Client: An aromatic residue, a phenylalanine on one of the target's strands, sits beneath my binder. The target is a dATP/dGTP diphosphohydrolase N-terminal domain-containing protein from Marinomonas, possibly just one domain of it.

The target sequence: MVTINSESKIAPTWFKSDRDESGDVEWLLKPLSGLEFMQVQSGASINSEGHFTYSGQAMRDALRFAIQNWKGFFDAEGKPIEYSQHMLNLVKQKYLVEVFNEIINRAFIREYEEKN

My starting minibinder, 85 residues long: QRFPFLSSRRFHRELAEIVDDARSSPGGDIEGAKERIEELFRRYKREYVEENGLSEEEFRRFERRFALQADYYVDLVILILRRQQ

Backbone model:
């Protein structure tokens, strides 16, 4: 029997960056849906060393699907910058890669551990 | 959270070999690749059990986690290989 609960969603939770020396940067992440995870996985490859890699589009999709908010980003006047998907264009790659990896790990845990 | 062997160079070289062999076969040998990945995980499962003293409860939790991890790798590799057909 397969049950789909349209009213039940796993609440987003905060993820604290390890790349930020100040300790201020956090990301609010919702889990990817099964279809969103499939779309991200469609951009997966495996390199000659046997490691999975993802296309830039797959990474952008995962970030856009999962990120709901952020903390710890400030303008030159020290005012907090409000999250928007467009503002991700200003974030350094090290933060984006870190959060992408967390999104994928959470998606794997949800899809595969829920089978049991 | 992750099994240590999944970070190892040895494991990844073995996985790469399976993928390369499947890509080199006429028409792609996806079923062969699946069987070889499952065998690869069975070998690492055996090594983990031999190296670690697990209680009955720990062993049951380990088996569930290990099986789920193996399924994930199989599914993803097969998805990749099928897209390249």
């Amino acid at each position: 029997m397969v049950t789909i609960n349209s009213e039940s969603k796993i609440a987003p939770t905060w993820f604290k960056s390890d790349r930020d020396e100040s300790g201020d940067v956090e990301w609010l992440l919702k889990p990817l849906s099964g279809l969103e995870f499939m779309q991200v996985q469609s951009g997966a490859s495996i390199n000659s060393e046997g490691h999975f890699t993802y296309s830039g589009q797959a990474m952008r999709d995962a970030l856009r699907f999962a990120i709901q908010n952020w903390k710890g980003f400030f303008d030159a006047e020290g005012k907090p910058i409000e999250y928007s998907q467009h503002m991700l264009n200003l974030v350094k790659q090290k933060y984006l890669v870190e959060v992408f990896n967390e999104i994928i790990n959470r998606a794997f845990i949800r899809e595969y551990e829920e089978k049991n | 959270q992750r099994f240590p062997f999944l970070s190892s160079r040895r494991f990844h070289r073995e996985l790469a070999e399976i993928v390369d062999d499947a890509r080199s076969s006429p028409g792609g040998d996806i079923e062969g690749a699946k069987e070889r990945i499952e065998e690869l995980f069975r070998r690492y499962k055996r090594e983990y059990v031999e190296e670690n003293g697990l209680s009955e409860e720990e062993f049951r939790r380990f088996e569930r986690r290990f099986a789920l991890q193996a399924d994930y790798y199989v599914d993803l590799v097969i998805l990749i290989l099928r897209r390249q057909q």

How do they meet?

Consultant: All structures and outcomes here are computed, not measured, so real binding may differ. That phenylalanine is Phe52. The binder's third helix runs across it and the target's helical Phe108 and Tyr112, while its first helix meets the target's Ile46, Gly50 and His51. Your starting design is the parent sequence until a variant beats it.

Client: Can the Asp71Ser variant out-bind the parent sequence?

Consultant: No, it is predicted to tie. On the third helix, serine keeps aspartate's contact with the target's Tyr112 and adds a hydrogen bond to Lys115. Meanwhile, the binder's Tyr72 and Asp75 lose Tyr112, and its Gln69 loses Phe108. Gains and losses may cancel, and Asp71 stays.

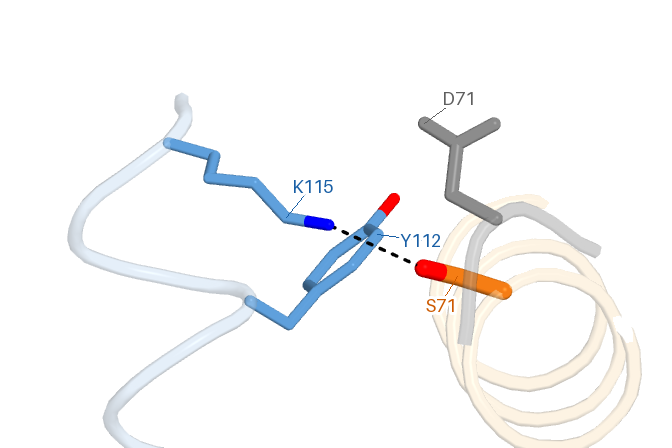
Asp71Ser near Tyr112 and Lys115, with the old side chain gray, the new one orange and target residues blue. Throughout, dashed lines are the polar contacts of just the one model drawn; only those that persist from model to model count as bonds in the text.

Client: I need a binder at least as good as the parent sequence. Does Leu68Gln+Tyr73Leu clear that bar?

Consultant: No, it falls far short in the prediction. Both sit on the third helix. Leu68 rests against the target's Tyr112 and Glu113, whereas glutamine finds no lasting partner. Leu73 keeps Phe52 and adds Phe108, but the first helix trades its nonpolar contacts with Ile46 for others. Losing a greasy side chain at 68 could be costly, though the mutations aren't separated.

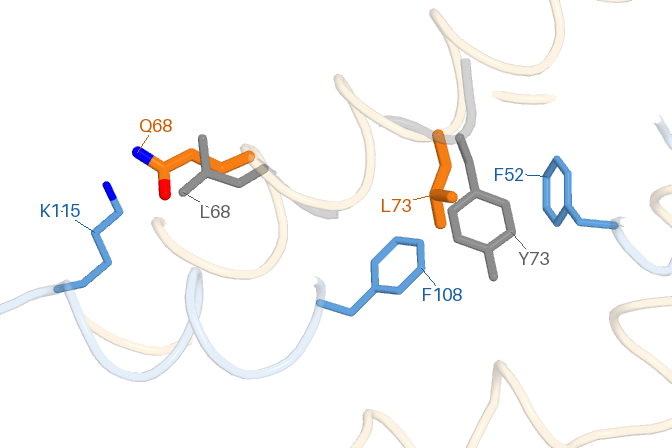
Leu68Gln+Tyr73Leu with the target's Phe52, Phe108 and Lys115, the old binder laid onto the new pose.

Client: Any binding penalty from Val19Leu?

Consultant: Yes, a large predicted penalty. Val19, on the first helix, nestles against the target's Ile46. With leucine, the complex has no reliable modelled arrangement. The chemistry is similar, so I suspect the longer side chain doesn't fit.

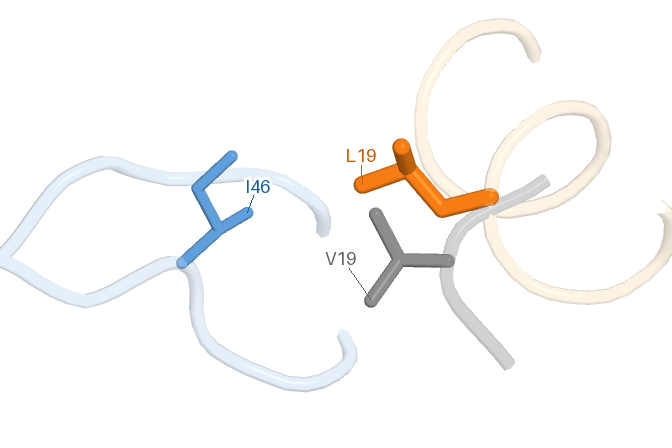
Val19Leu beside the target's Ile46.

Client: Assuming the Val77Ile variant were built, would it beat the parent sequence?

Consultant: Probably not; they are expected to be about even. On the third helix, isoleucine keeps valine's contact with the target's Phe52 and also reaches Ile46. New hydrogen bonds link the binder's Arg23 to the Ile46 backbone and its Tyr72 to Tyr54. There seems to be room for the extra carbon, but no reward, so Val77 stays.

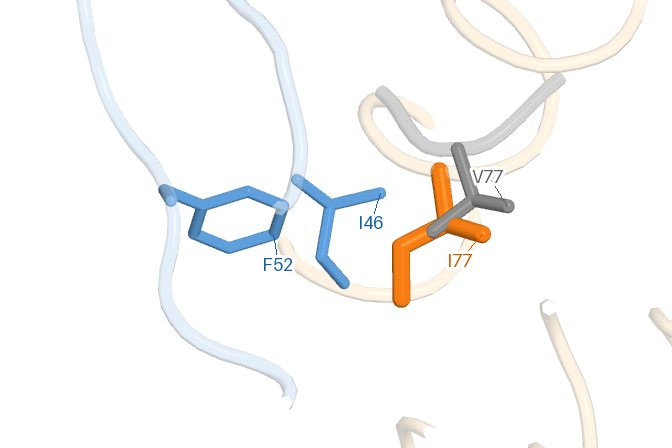
Val77Ile with the target's Ile46 and Phe52.

Client: Is Leu15Phe harmful or helpful?

Consultant: Very harmful, going by the prediction. Leu15 sits a helical turn from Val19 and also leans on the target's Ile46. The variant cannot be placed on the target with confidence, perhaps because a broad, rigid ring crowds a space that suits leucine.

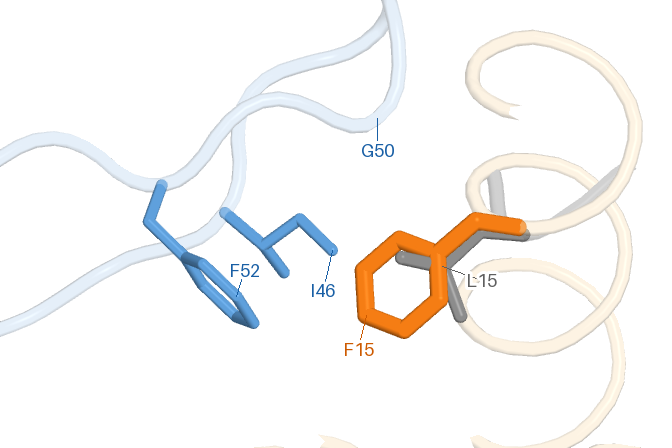
Leu15Phe laid onto the earlier design's pose, with the target's Ile46, Gly50 and Phe52.

Client: Is the His12Lys+Tyr73Phe variant a poorer binder than the parent sequence?

Consultant: Yes, it is predicted to be far poorer. His12, on the first helix, hydrogen-bonds to the backbone of the target's Gly50. Lysine still touches Gly50 and His51, but bonds to His51 instead. Phe73 keeps Phe52, while the binder's Leu15 and Val19 lose Ile46. The backbone bond may help seat the first helix, though the lost tyrosine hydroxyl could also matter.

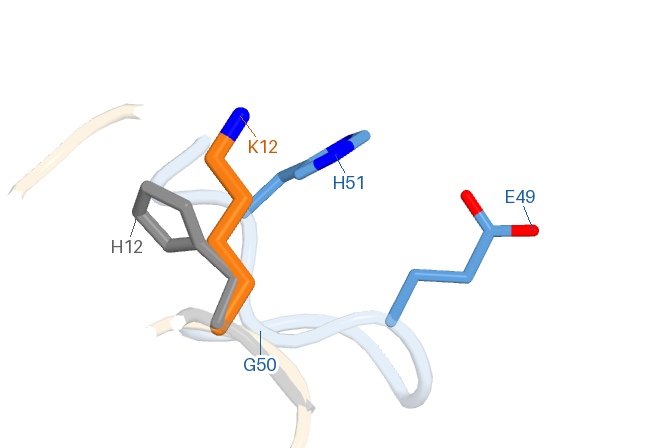
His12Lys with the target's Glu49, Gly50 and His51.

Client: Can Arg23Tyr+Ile80Pro out-bind the parent sequence?

Consultant: No, it is expected to bind far more weakly, and no dependable complex emerges. Arg23, on the first helix, only grazes the target's Ile46, but Ile80 covers Ala44, Ser45, Ile46 and Phe52. Proline offers less surface and lacks the backbone NH needed within the third helix. That makes it the likelier culprit, without clearing the tyrosine.

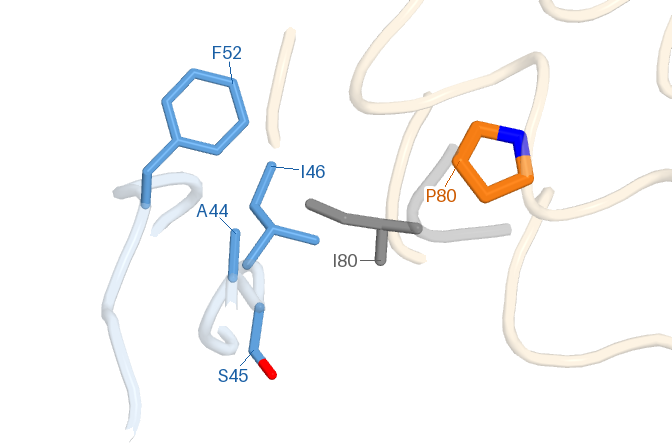
Ile80Pro laid onto the earlier design's pose, with the target's Ala44, Ser45, Ile46 and Phe52.

Client: Does Arg23Lys+Arg64Glu at least match the parent sequence?

Consultant: No, its predicted binding is much worse. Lys23 gives up arginine's faint touch on the target's Ile46. On the third helix, Arg64 has no steady partner and glutamate just brushes Tyr112, which the binder's Asp71, Tyr72 and Asp75 all lose. A negative charge may be unwelcome near the target's Glu113, but that is a guess from a paired change.

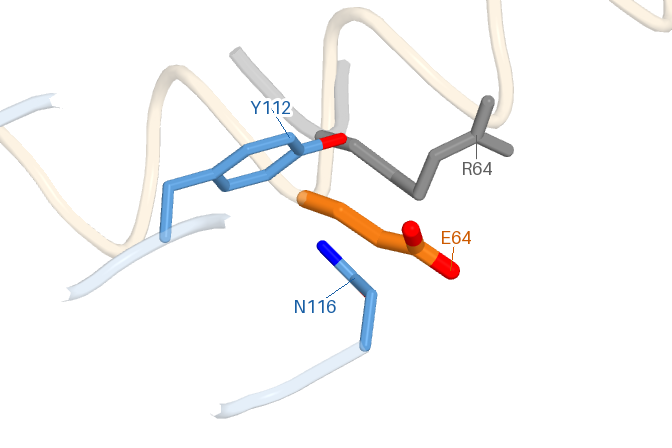
Arg64Glu with the target's Tyr112 and Asn116.

Client: Is there a binding penalty from Leu76Ile+Leu79Val?

Consultant: Yes, a heavy one is predicted. Ile76 retains leucine's contacts with the target's Gln41 and Phe52 and adds Phe108. The shorter Val79 only skims Gln41 and Ser42, where leucine sits firmly against Gln41. Contacts with Tyr112 fall away too. Both replacements branch close to the backbone, which helices tend to disfavor, so either could unsettle the third helix.

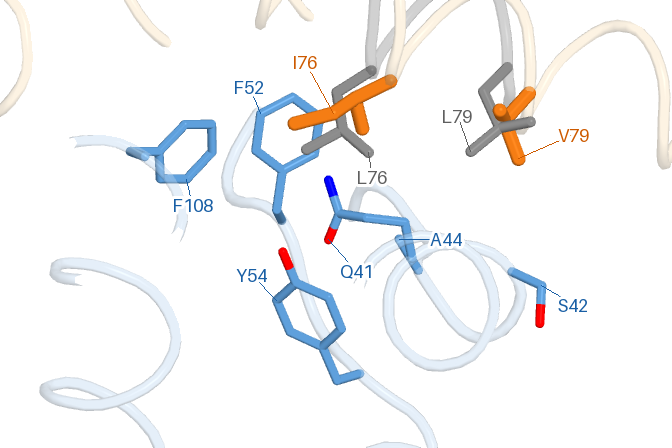
Leu76Ile+Leu79Val with the target's Gln41, Ser42, Ala44, Phe52, Tyr54 and Phe108.

Client: If His12Met+Gln69Arg were built, would it beat the parent sequence?

Consultant: Probably not; it is expected to fall far short, with no trustworthy placement on the target. Methionine cannot donate histidine's hydrogen bond to the target's Gly50, and arginine puts a charge where the third helix's Gln69 meets Phe108. Both His12 replacements accompany large losses, although neither comes alone.

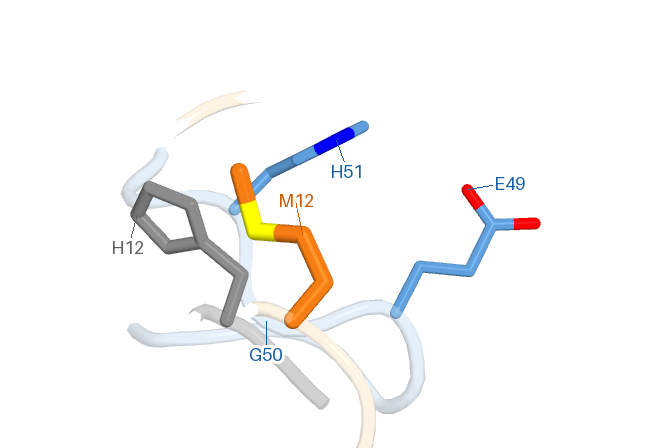
His12Met with the target's Glu49, Gly50 and His51.

Client: Is Leu68Ile harmful or helpful?

Consultant: Helpful, according to the prediction, so this variant becomes the parent sequence. Leucine touches the target's Tyr112 and Glu113; isoleucine touches Tyr112 and Ile109, a better chemical match. Salt bridges form from the binder's Arg64 to Glu113 and from Asp71 to Lys115, and Ala67 meets Tyr112. In exchange, Gln69 leaves Phe108, and Tyr72 and Asp75 leave Tyr112. The new branching seems to reseat the helix favorably.

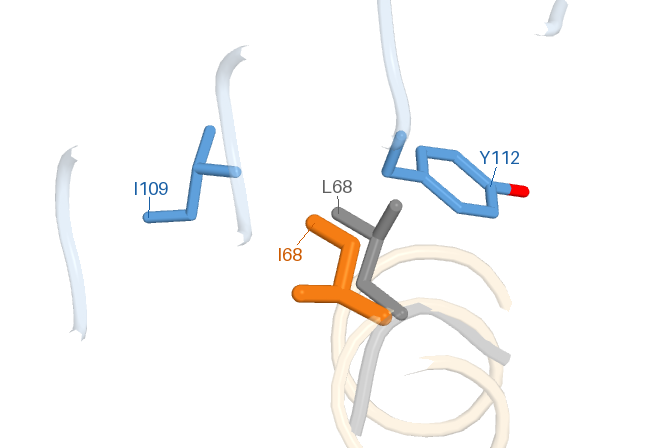
Leu68Ile with the target's Ile109 and Tyr112, the old binder laid onto the new pose.

Client: Is the Leu76Ile variant a poorer binder than this new parent sequence?

Consultant: Yes, it is modelled as poorer. Leu76 now lies against the target's Phe52, and isoleucine touches both Phe52 and Ala44. The contacts don't explain the drop. Leucine's shape or helix preference may suit this position better, which also fits the earlier paired loss.

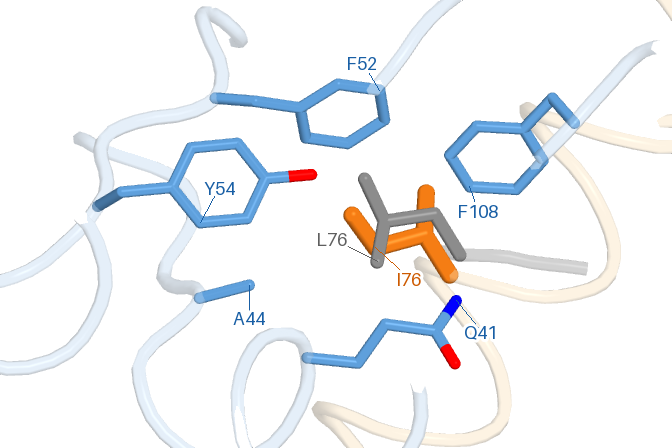
Leu76Ile with the target's Gln41, Ala44, Phe52, Tyr54 and Phe108.

Client: With Ile68 in place, can Leu15Phe out-bind the parent sequence?

Consultant: No, it again falls far short in the prediction. Leucine still rests on the target's Ile46, and phenylalanine again leaves the binding arrangement uncertain. The same result in both backgrounds suggests a local limit on size or shape.

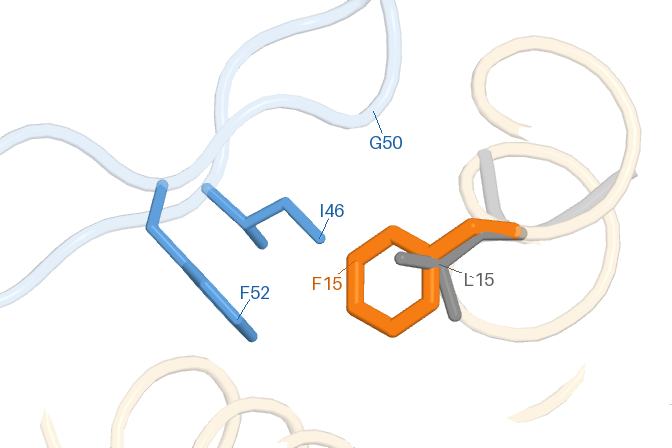
Leu15Phe with the target's Ile46, Gly50 and Phe52, the variant laid onto the earlier design's pose.

Client: My bar is still the parent sequence. Does Tyr73Met reach it?

Consultant: Yes, it is predicted to roughly match it. Methionine takes over tyrosine's contact with the target's Phe52, though the binder's neighboring Tyr72 loses touch with that ring. A flexible nonpolar chain apparently serves here without a ring or hydroxyl. With no gain, Tyr73 stays.

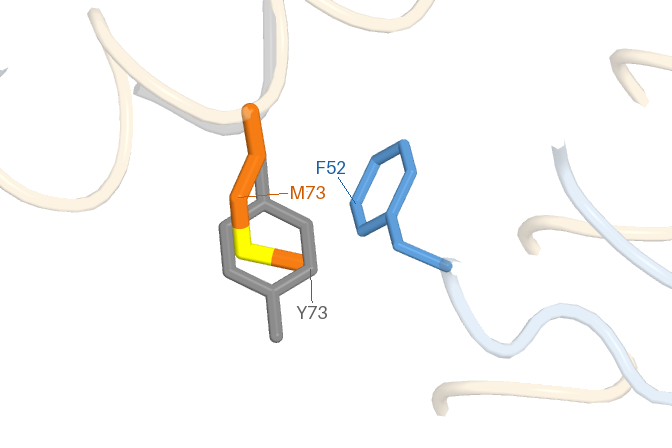
Tyr73Met against the target's Phe52.

Client: Any binding penalty from Arg64His+Ala67Leu?

Consultant: None is predicted, and no bonus either. His64 exchanges arginine's salt bridge with the target's Glu113 for contact with Tyr112, and Leu67 touches Tyr112 as alanine does. Either the bridge matters little or the added contact compensates. Neither mutation is kept.

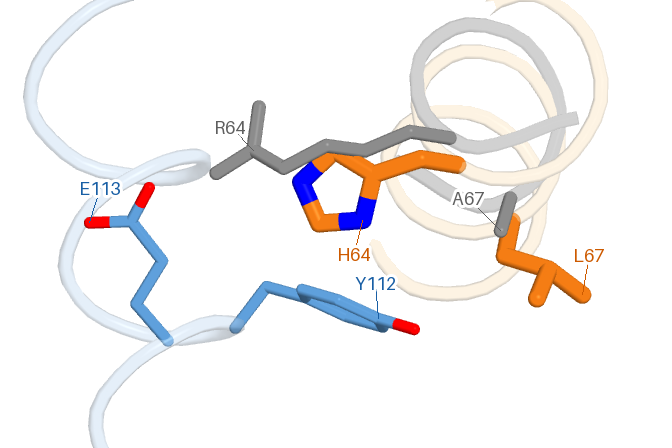
Arg64His+Ala67Leu with the target's Tyr112 and Glu113.

Client: Assuming Tyr72Lys+Val77Thr were built, would it beat the parent sequence?

Consultant: Most likely yes, by the prediction, and both mutations are kept. Tyr72 touches the target's Phe52 and Phe108, whereas lysine keeps only Phe108. Thr77 merely brushes Phe52, where valine makes fuller contact. Lysine's long chain can lie along an aromatic ring, and less bulk may let the helix settle, but the contacts don't account for the gain, and neither mutation can take sole credit.

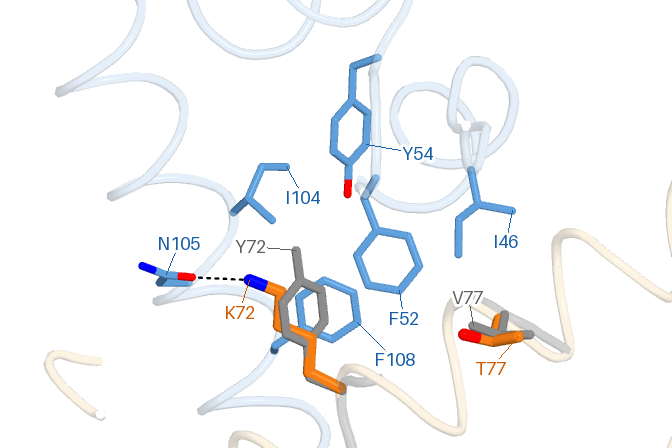
Tyr72Lys+Val77Thr with the target's Ile46, Phe52, Tyr54, Ile104, Asn105 and Phe108.

Client: Which design is best overall?

Consultant: The one carrying Leu68Ile+Tyr72Lys+Val77Thr. It has a confidently modelled interface and is predicted to bind far better than the start.

Its sequence: QRFPFLSSRRFHRELAEIVDDARSSPGGDIEGAKERIEELFRRYKREYVEENGLSEEEFRRFERRFAIQADKYVDLTILILRRQQ

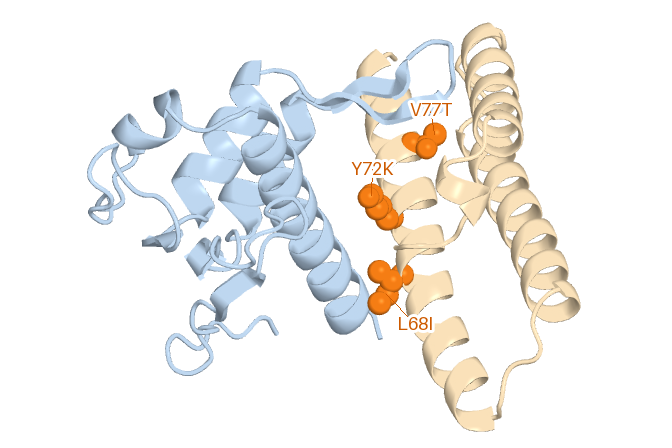
The final complex, with the target pale blue, the binder pale orange and side chains that differ from the start as orange spheres.

Client: So what does this target want from a binder?

Consultant: The predictions favor nonpolar side chains of the right shape over the target's Ile46 and Phe52: the binder's Leu15, Val19, Leu76 and Ile80, with tyrosine or methionine at 73. They favor Ile68 against the target's Ile109 and Tyr112, and Lys72 beside Phe108, paired with Thr77.

Around that core, the best model has the binder's His12 bonded to the Gly50 backbone, Leu79 against Gln41, and Arg83 bonded to the backbone of Gln41, Ser42 and Ala44. Its Arg64 pairs with Glu113, and Asp71 and Asp75 with Lys115, though Asp75 also sits near the like-charged Glu111. Positions 64, 67 and 71 appear to tolerate some change.

The predictions disfavor Phe15, Leu19 and Ile76. With less certainty, since these come only in pairs, they also argue against replacing His12 and against Glu64, Gln68, Val79 and Pro80. Extra contacts alone don't ensure better predicted binding; fit seems to matter more.